A protein surface that mixes exposed hydrophobic side chains with charged ones poses a double problem: a binder has to cover the former without burying the latter unpaired. The site considered here, on the lipopolysaccharide export system ATP-binding protein LptB, is of this kind. All structures are computed, and the effect of each edit is inferred from the predicted interface rather than measured.

The target sequence is: MNSPPNPPLLETRNLNVRYGGVHATRDVNFTLAEGELRCVIGPNGAGKSTFFKLLTGQVKPTSGHILFRGTDISNMKAHDPGRLGIGIKTQVPSLFNGLTVRENIWLSARRASVSNGQADEAAQQAMEKVGLLSRENAITGTLAHGQRQWVELAVVLAADPSLILLDEPAAGMSDSEVDRTADLILEVNRLHALVVVEHDMNFIRKIARKVTVLHQGAVIREDAPDRIMQDPLVQQIYLGKKNSN

The starting minibinder, 67 residues long, is: MTEKEKKELIKLLRQMLEAIKNDDSDKAEEVLKKMAKVMKGYEKVDGGPLKELYKDLQKFIKEIRNQ

Computed backbone of the complex, before any changes:
């Protein structure tokens, strides 16, 4: 007797949003399986930011649906993504620079834990995963940009999310920091589903197994990274930006 | 935010962490009120992250109290 297939972790059905006269998200159908890593790419203005805001509940759709493990979350009042098991890391740092690494991470761990003891364990495991346990007592403001980004990832991990949404996690990093961040994302994916919004194809090549390409608010391609990078339409969309200058 | 005000907020955040560790929801609420006074003038300039933190802590303190 075969079990029915598992529902998608995250799904959108005919998702649309308009801002004033701008159709910023155009009939998007998106599915993400449990444990999947998906990269969402496109040039600036492609609709990545709006799609990210729809998934995080910052923007309500004009029409269509967003489903999380089969539950419609489209029109819920500003929901707490953390309570749904959704972790969010944006480009804008949300760390307290005057607190230590451990202090920043522990606050997140405690919100997701039933006890101080569980929070201590979750915070330690998060710091170990990102390789910053030896810096746990460092004041966060003294860390380099890349290290602060890794502390932010640990803050997200400490809440034990099912799904992690990352907005350009490699922005502003050196080449070695980018490589380390790619390795961390792949390691995190062993236990968590991820959606990574990025525009840099070289970073995407390091982590991606499946890529969704946005253009003018619509999904135009969804395929393995090698096929996406060789797709003439995708190449035209990125090169057309250069030529129109 | 002045450097003095930033130092006060950090001090209050550490007091908040200690109150939470001691399961002292009354102290946590007292600290939250002090944090609100320090943050009152900054919503226009840096409002999003600090305002959201305040709301999250307020909600969290109520949840701990009800456990």
């Amino acid at each position: 007797m075969n079990s029915p297939p598992n529902p998608p972790l995250l799904e959108t059905r005919n998702l649309n949003v308009r801002y004033g006269g701008v159709h910023a998200t155009r009939d998007v159908n998106f599915t993400l399986a449990e444990g999947e890593l998906r990269c969402v790419i496109g040039p600036n203005g492609a609709g990545k930011s709006t799609f990210f805001k729809l998934l995080t509940g910052q923007v309500k759709p004009t029409s269509g649906h967003i489903l999380f493990r089969g539950t419609d979350i489209s029109n819920m009042k500003a929901h707490d993504p953390g309570r749904l098991g959704i972790g969010i890391k944006t480009q804008v740092p949300s760390l307290f620079n005057g607190l230590t690494v451990r202090e920043n991470i522990w606050l997140s761990a405690r919100r997701a834990s039933v006890s101080n003891g569980q929070a201590d364990e979750a915070a330690q495991q998060a710091m170990e995963k990102v390789g910053l346990l030896s810096r746990e007592n460092a004041i966060t403001g003294t860390l380099a940009h890349g290290q602060r980004q890794w502390v932010e990832l640990a803050v997200v991990l400490a809440a034990d999310p099912s799904l992690i949404l990352l907005d350009e996690p490699a922005a502003g990093m050196s080449d070695s920091e980018v490589d380390r961040t790619a390795d961390l994302i792949l390691e995190v994916n062993r236990l968590h589903a991820l959606v990574v919004v990025e525009h840099d194809m070289n970073f995407i090549r390091k982590i991606a197994r499946k890529v969704t390409v946005l253009h003018q608010g619509a999904v135009i391609r969804e395929d393995a990274p090698d096929r996406i990078m060789q797709d003439p339409l995708v190449q035209q969309i990125y090169l057309g930006k250069k030529n129109s200058n | 935010m002045t450097e003095k005000e930033k130092k006060e907020l950090i001090k209050l955040l550490r007091q908040m962490l200690e109150a939470i560790k001691n399961d002292d929801s009354d102290k946590a609420e007292e600290v939250l009120k002090k944090m609100a006074k320090v943050m009152k003038g900054y919503e226009k300039v840096d409002g999003g992250p600090l305002k959201e933190l305040y709301k999250d802590l307020q909600k969290f303190i109520k949840e701990i109290r009800n456990q």

In the starting model, the binder's first helix lies against target residues F96, G98, L99, E103, W106, L107 and R110, while its third helix meets F96, R83, R110 and R111. Every edit is made in the binder, and each candidate is compared with the template, the best design up to that point.

The first candidate combines I to T at position 20 with L to F at position 50, and is predicted to destabilize the complex. Binder I20 rests against target W106 and R110, whereas L50 only grazes target F96. The candidate cannot be placed reliably, so its contacts are unknown; a smaller, polar threonine may cover the tryptophan poorly, or the phenylalanine may crowd its neighbours.

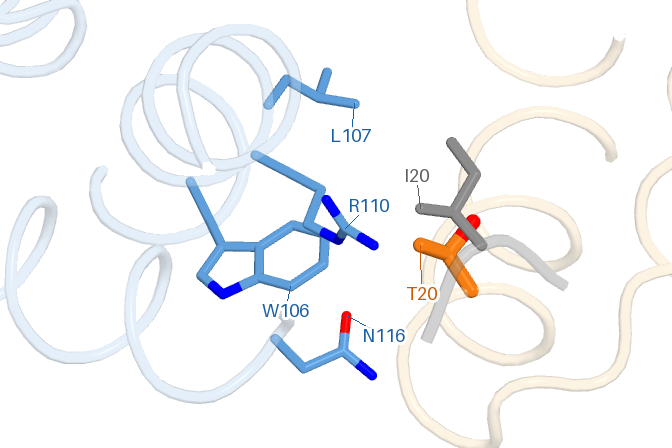
I to T at position 20, with the old side chain gray, the new one orange and target W106, L107, R110 and N116 blue. In every panel, a dashed line is a polar contact in that particular model; only those that persist from model to model count as bonds in the text.

Pairing L to A at position 17 with I to N at position 20 is predicted to destabilize the complex severely. In the template, L17 sits against target E103, W106 and L107, next to binder I20. No dependable binding mode emerges, plausibly because the edits together strip hydrophobic surface from around target W106.

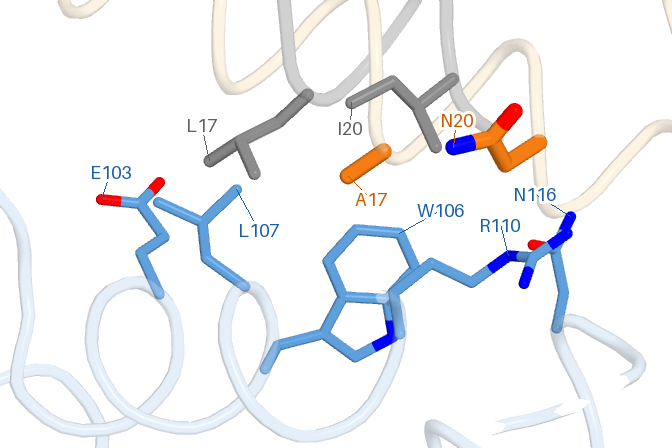
L to A at position 17 and I to N at position 20, with target E103, W106, L107 and R110.

With E to Q at position 63 and N to A at position 66, predicted stability is essentially unchanged. The salt bridge from binder E63 to target R83 disappears, and position 66 has no persistent contact in either form. That bridge therefore appears dispensable.

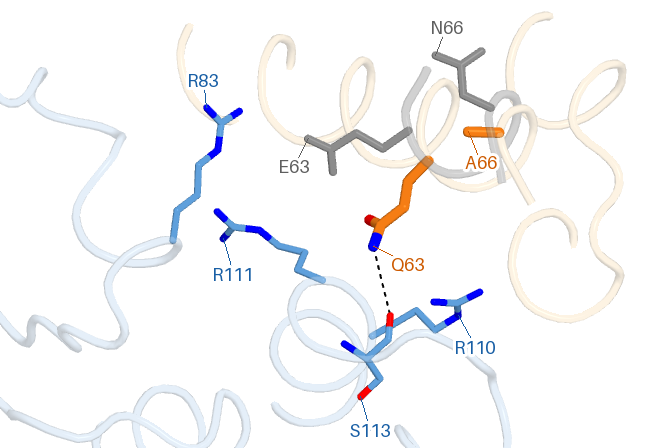
E to Q at position 63 and N to A at position 66, with target R83, R110, R111 and S113.

The edits L to W at position 17 and N to I at position 22 are predicted to destabilize the complex. Binder N22 only brushes target N116, while L17 is well engaged. The new arrangement is uncertain, but an indole ring may be too bulky for the space beside target W106 and L107.

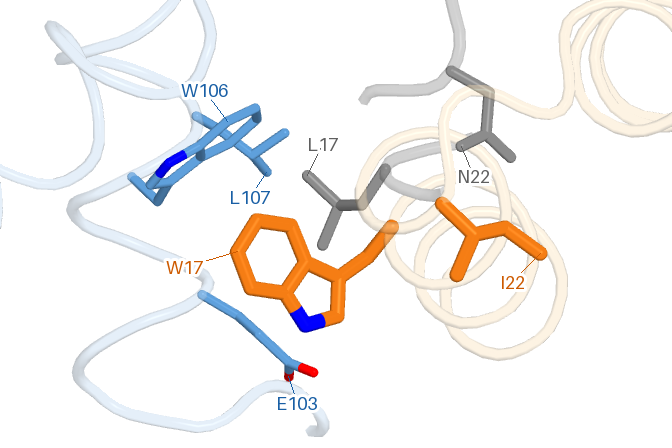
L to W at position 17 and N to I at position 22, with target E103, W106 and L107.

For R to W at position 14 with K to F at position 21, the prediction is strong destabilization. Binder R14 forms a salt bridge with target E103, donates a hydrogen bond to the G98 backbone and lies against L99; binder K21 contacts target W106 and N116. The candidate has no well-defined placement. Tryptophan cannot balance the glutamate's charge, which may account for part of the loss.

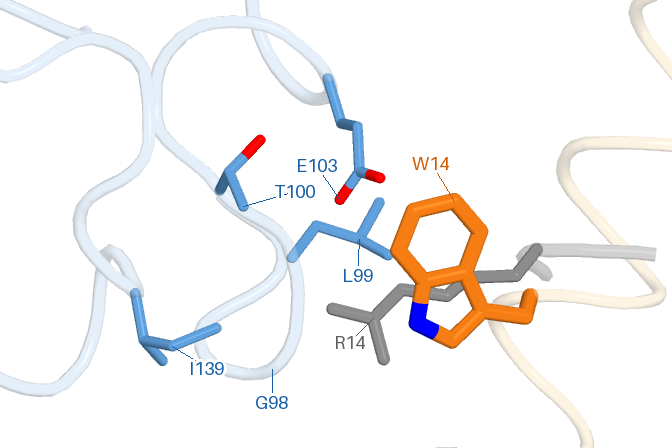
R to W at position 14, with target G98, L99 and E103.

A candidate carrying L to R at position 17 and I to V at position 20 is predicted to destabilize the complex greatly. Its contacts are unresolved. Although target E103 is nearby, arginine probably suits the nonpolar surfaces of W106 and L107 poorly, and valine offers less reach than isoleucine.

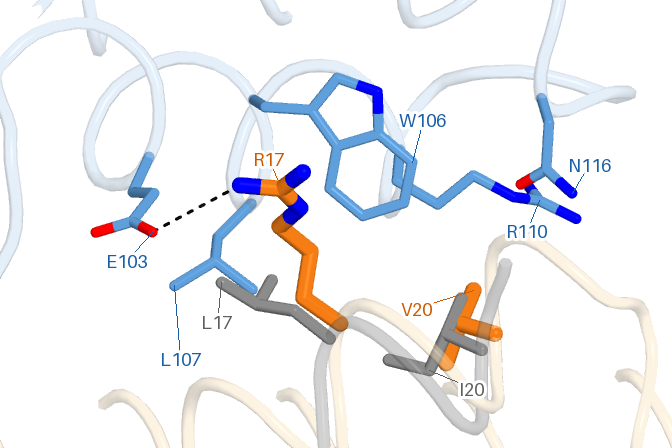
L to R at position 17 and I to V at position 20, with target E103, W106, L107 and R110.

Combining K to R at position 59 with E to Q at position 63 leaves the modelled complex about as stable as before. Position 59 still holds a positive charge near target R83, so any repulsion presumably persists, and the bridge from binder E63 is again lost without evident cost.

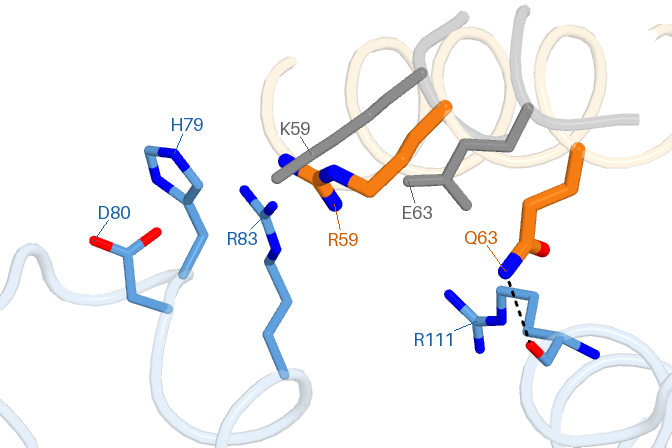
K to R at position 59 and E to Q at position 63, with target H79, D80, R83 and R111.

Together, R to L at position 14 and D to L at position 23 are predicted to be strongly destabilizing. Binder D23 has only marginal contact with target R110, so the missing partner for target E103 is the likelier cause, though no trustworthy geometry is available to check this.

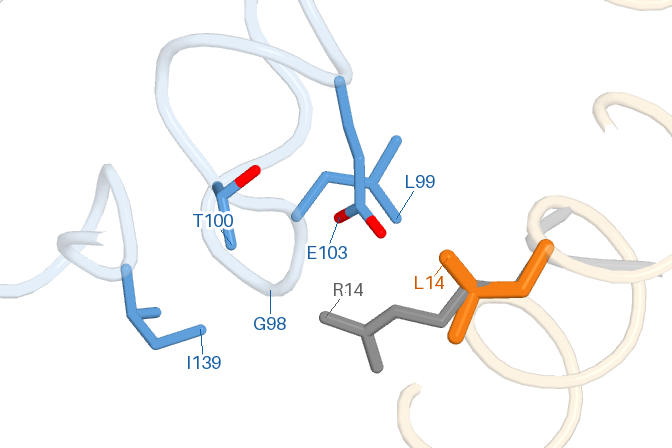
R to L at position 14, superposed on the template's pose, with target G98, L99 and E103.

With R to F at position 14 and L to F at position 53, a large destabilization is predicted. Binder L53 originally lies against target F96. Where the new rings settle is unclear, but one cannot replace the salt bridge to target E103 and the other may overfill the space beside F96.

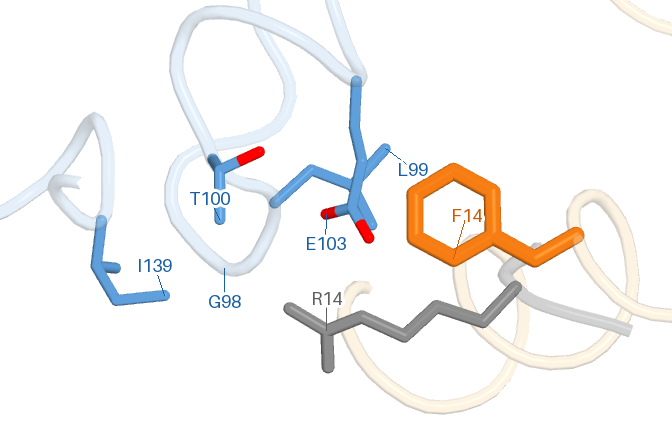
R to F at position 14, superposed on the template's pose, with target G98, L99 and E103.

The pair D to A at position 56 and E to L at position 63 is predicted to destabilize the complex. It removes the acidic partners of target R111 and R83, respectively, and leaves the binder's position uncertain. Since glutamine is tolerated at position 63, suspicion falls on the loss of D56, although the leucine may contribute.

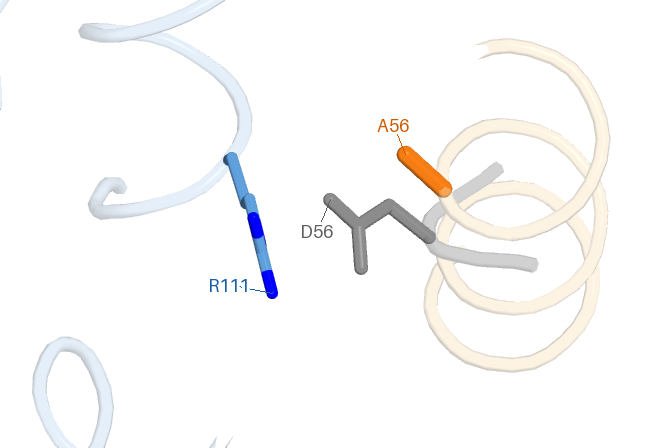
D to A at position 56, with target R111.

Introducing K to N at position 21 and N to H at position 22 is predicted to be roughly neutral. Position 21 gives up its packing against target W106 and its backbone hydrogen bond to N116, merely skimming N116 and D120, while binder H22 makes no lasting contact. Elsewhere, binder R14 loses its hydrogen bond to target G98, and I20 leaves target R110. A new salt bridge from binder E63 to R110, and the separation of binder K59 from target R83, may compensate. The edits are not carried forward.

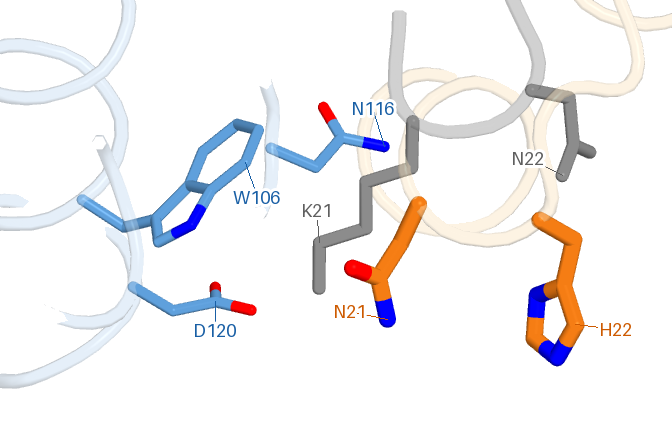
K to N at position 21 and N to H at position 22, with target W106, N116 and D120.

The combination of L to P at position 17 and F to R at position 60 is predicted to destabilize the complex sharply. No reliable interface is obtained. Proline probably distorts the first helix, while arginine puts a positive charge where binder F60 lay against target R110 and R111.

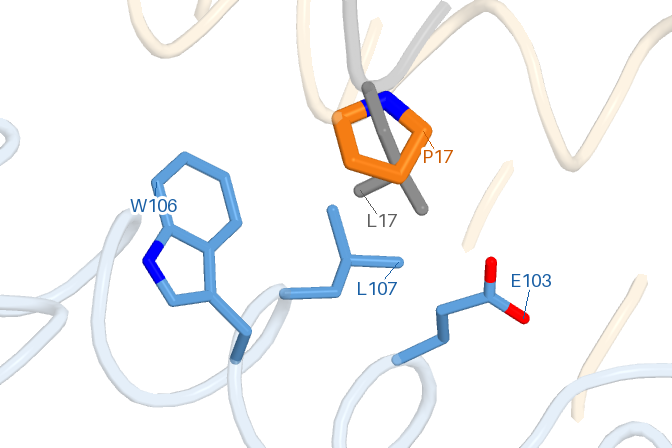
L to P at position 17, superposed on the template's pose, with target E103, W106 and L107.

For R to M at position 14 with I to L at position 64, predicted stability falls steeply. Binder I64 hardly reaches target R110, and its replacement is conservative. Although the new contacts are undetermined, the result suggests that a long, flexible side chain at position 14 is insufficient without arginine's charged tip.

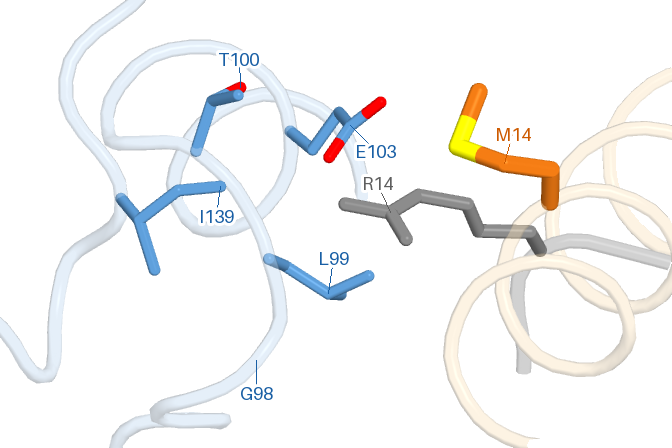
R to M at position 14, with target G98, L99 and E103.

Editing I to A at position 10 and L to K at position 17 is predicted to destabilize the complex heavily. The binder cannot be positioned with confidence. Alanine would cover less of target G98 and L99 than I10 does, and lysine would bring charge to the largely hydrophobic site of binder L17.

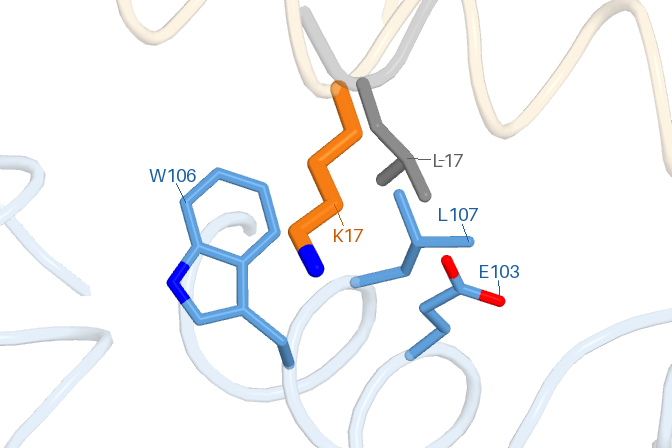
L to K at position 17, with target E103, W106 and L107.

The pair G to I at position 48 and E to Q at position 63 is predicted to stabilize the complex greatly, and this candidate replaces the starting design as the template. Where the loop glycine had no sustained contact, I48 packs against target S94, L95 and F96. Nearby, binder V45 gains contact with F96, and binder D46 forms hydrogen bonds to target N97. Position 63 exchanges its bridge to target R83 for a hydrogen bond to R110, while binder I20 and K59 withdraw from R110 and R83, respectively. Because Q63 also occurs in neutral candidates, anchoring of the loop by isoleucine is the more plausible explanation, though that edit is not tested alone.

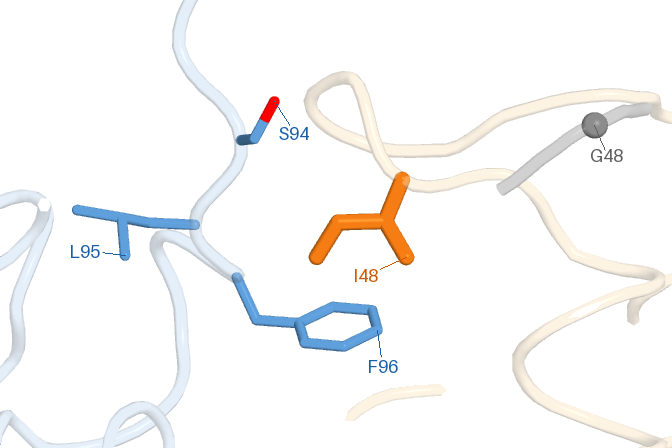
G to I at position 48, with the old binder superposed on the new pose beside target S94, L95 and F96.

On this template, D to E at position 46 with F to V at position 60 is predicted to stabilize the complex, and both edits are kept. Binder E46 retains the hydrogen bonds to target N97, ceases to pack against F96 and adds a main-chain hydrogen bond with L95. Binder V60 touches target R110 but no longer R111; meanwhile binder L53 reaches L107 and R111, and binder I20 regains R110. The longer glutamate may let the loop settle, and the smaller valine may let the helices approach, but their contributions cannot be separated.

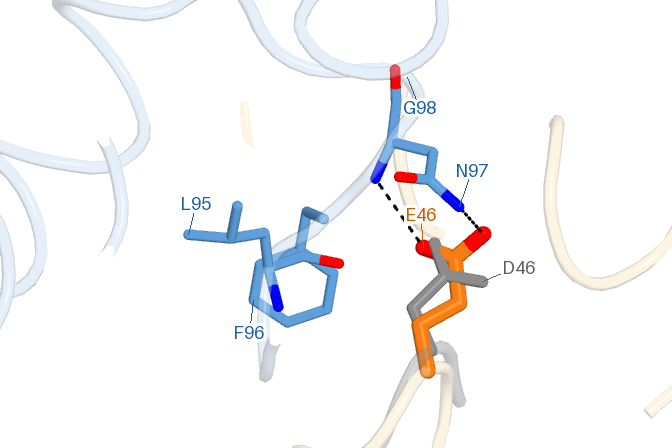
D to E at position 46, with target L95, F96, N97 and G98.

The best design of the series thus carries E46, I48, V60 and Q63. Its interface is modelled with confidence, and its complex is predicted to be far more stable than the starting one.

Its sequence is: MTEKEKKELIKLLRQMLEAIKNDDSDKAEEVLKKMAKVMKGYEKVEGIPLKELYKDLQKVIKQIRNQ

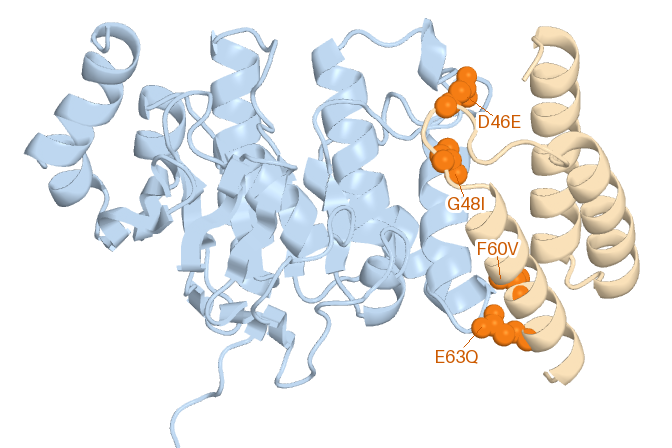
The final complex, with the target pale blue, the binder pale orange and side chains that differ from the start as orange spheres.

Overall, the predictions favor a binder whose first helix offers arginine at position 14 to target E103, with aliphatic side chains at positions 10, 13, 17 and 20 covering target F96, L99, W106 and L107. They also favor a loop with hydrophobic isoleucine at position 48 against target S94 to F96, and a hydrogen-bonding glutamate at position 46 beside target N97. On the third helix, the preferred combination is leucine at 53, aspartate at 56 opposite target R111, a compact valine at 60 and glutamine at 63; a salt bridge to target R83 seems unnecessary. With the caution that every edit is assessed in a pair, the predictions argue against uncharged replacements at 14 or 56, against charge, proline or a large change in size at 17, and against smaller or polar residues at 20.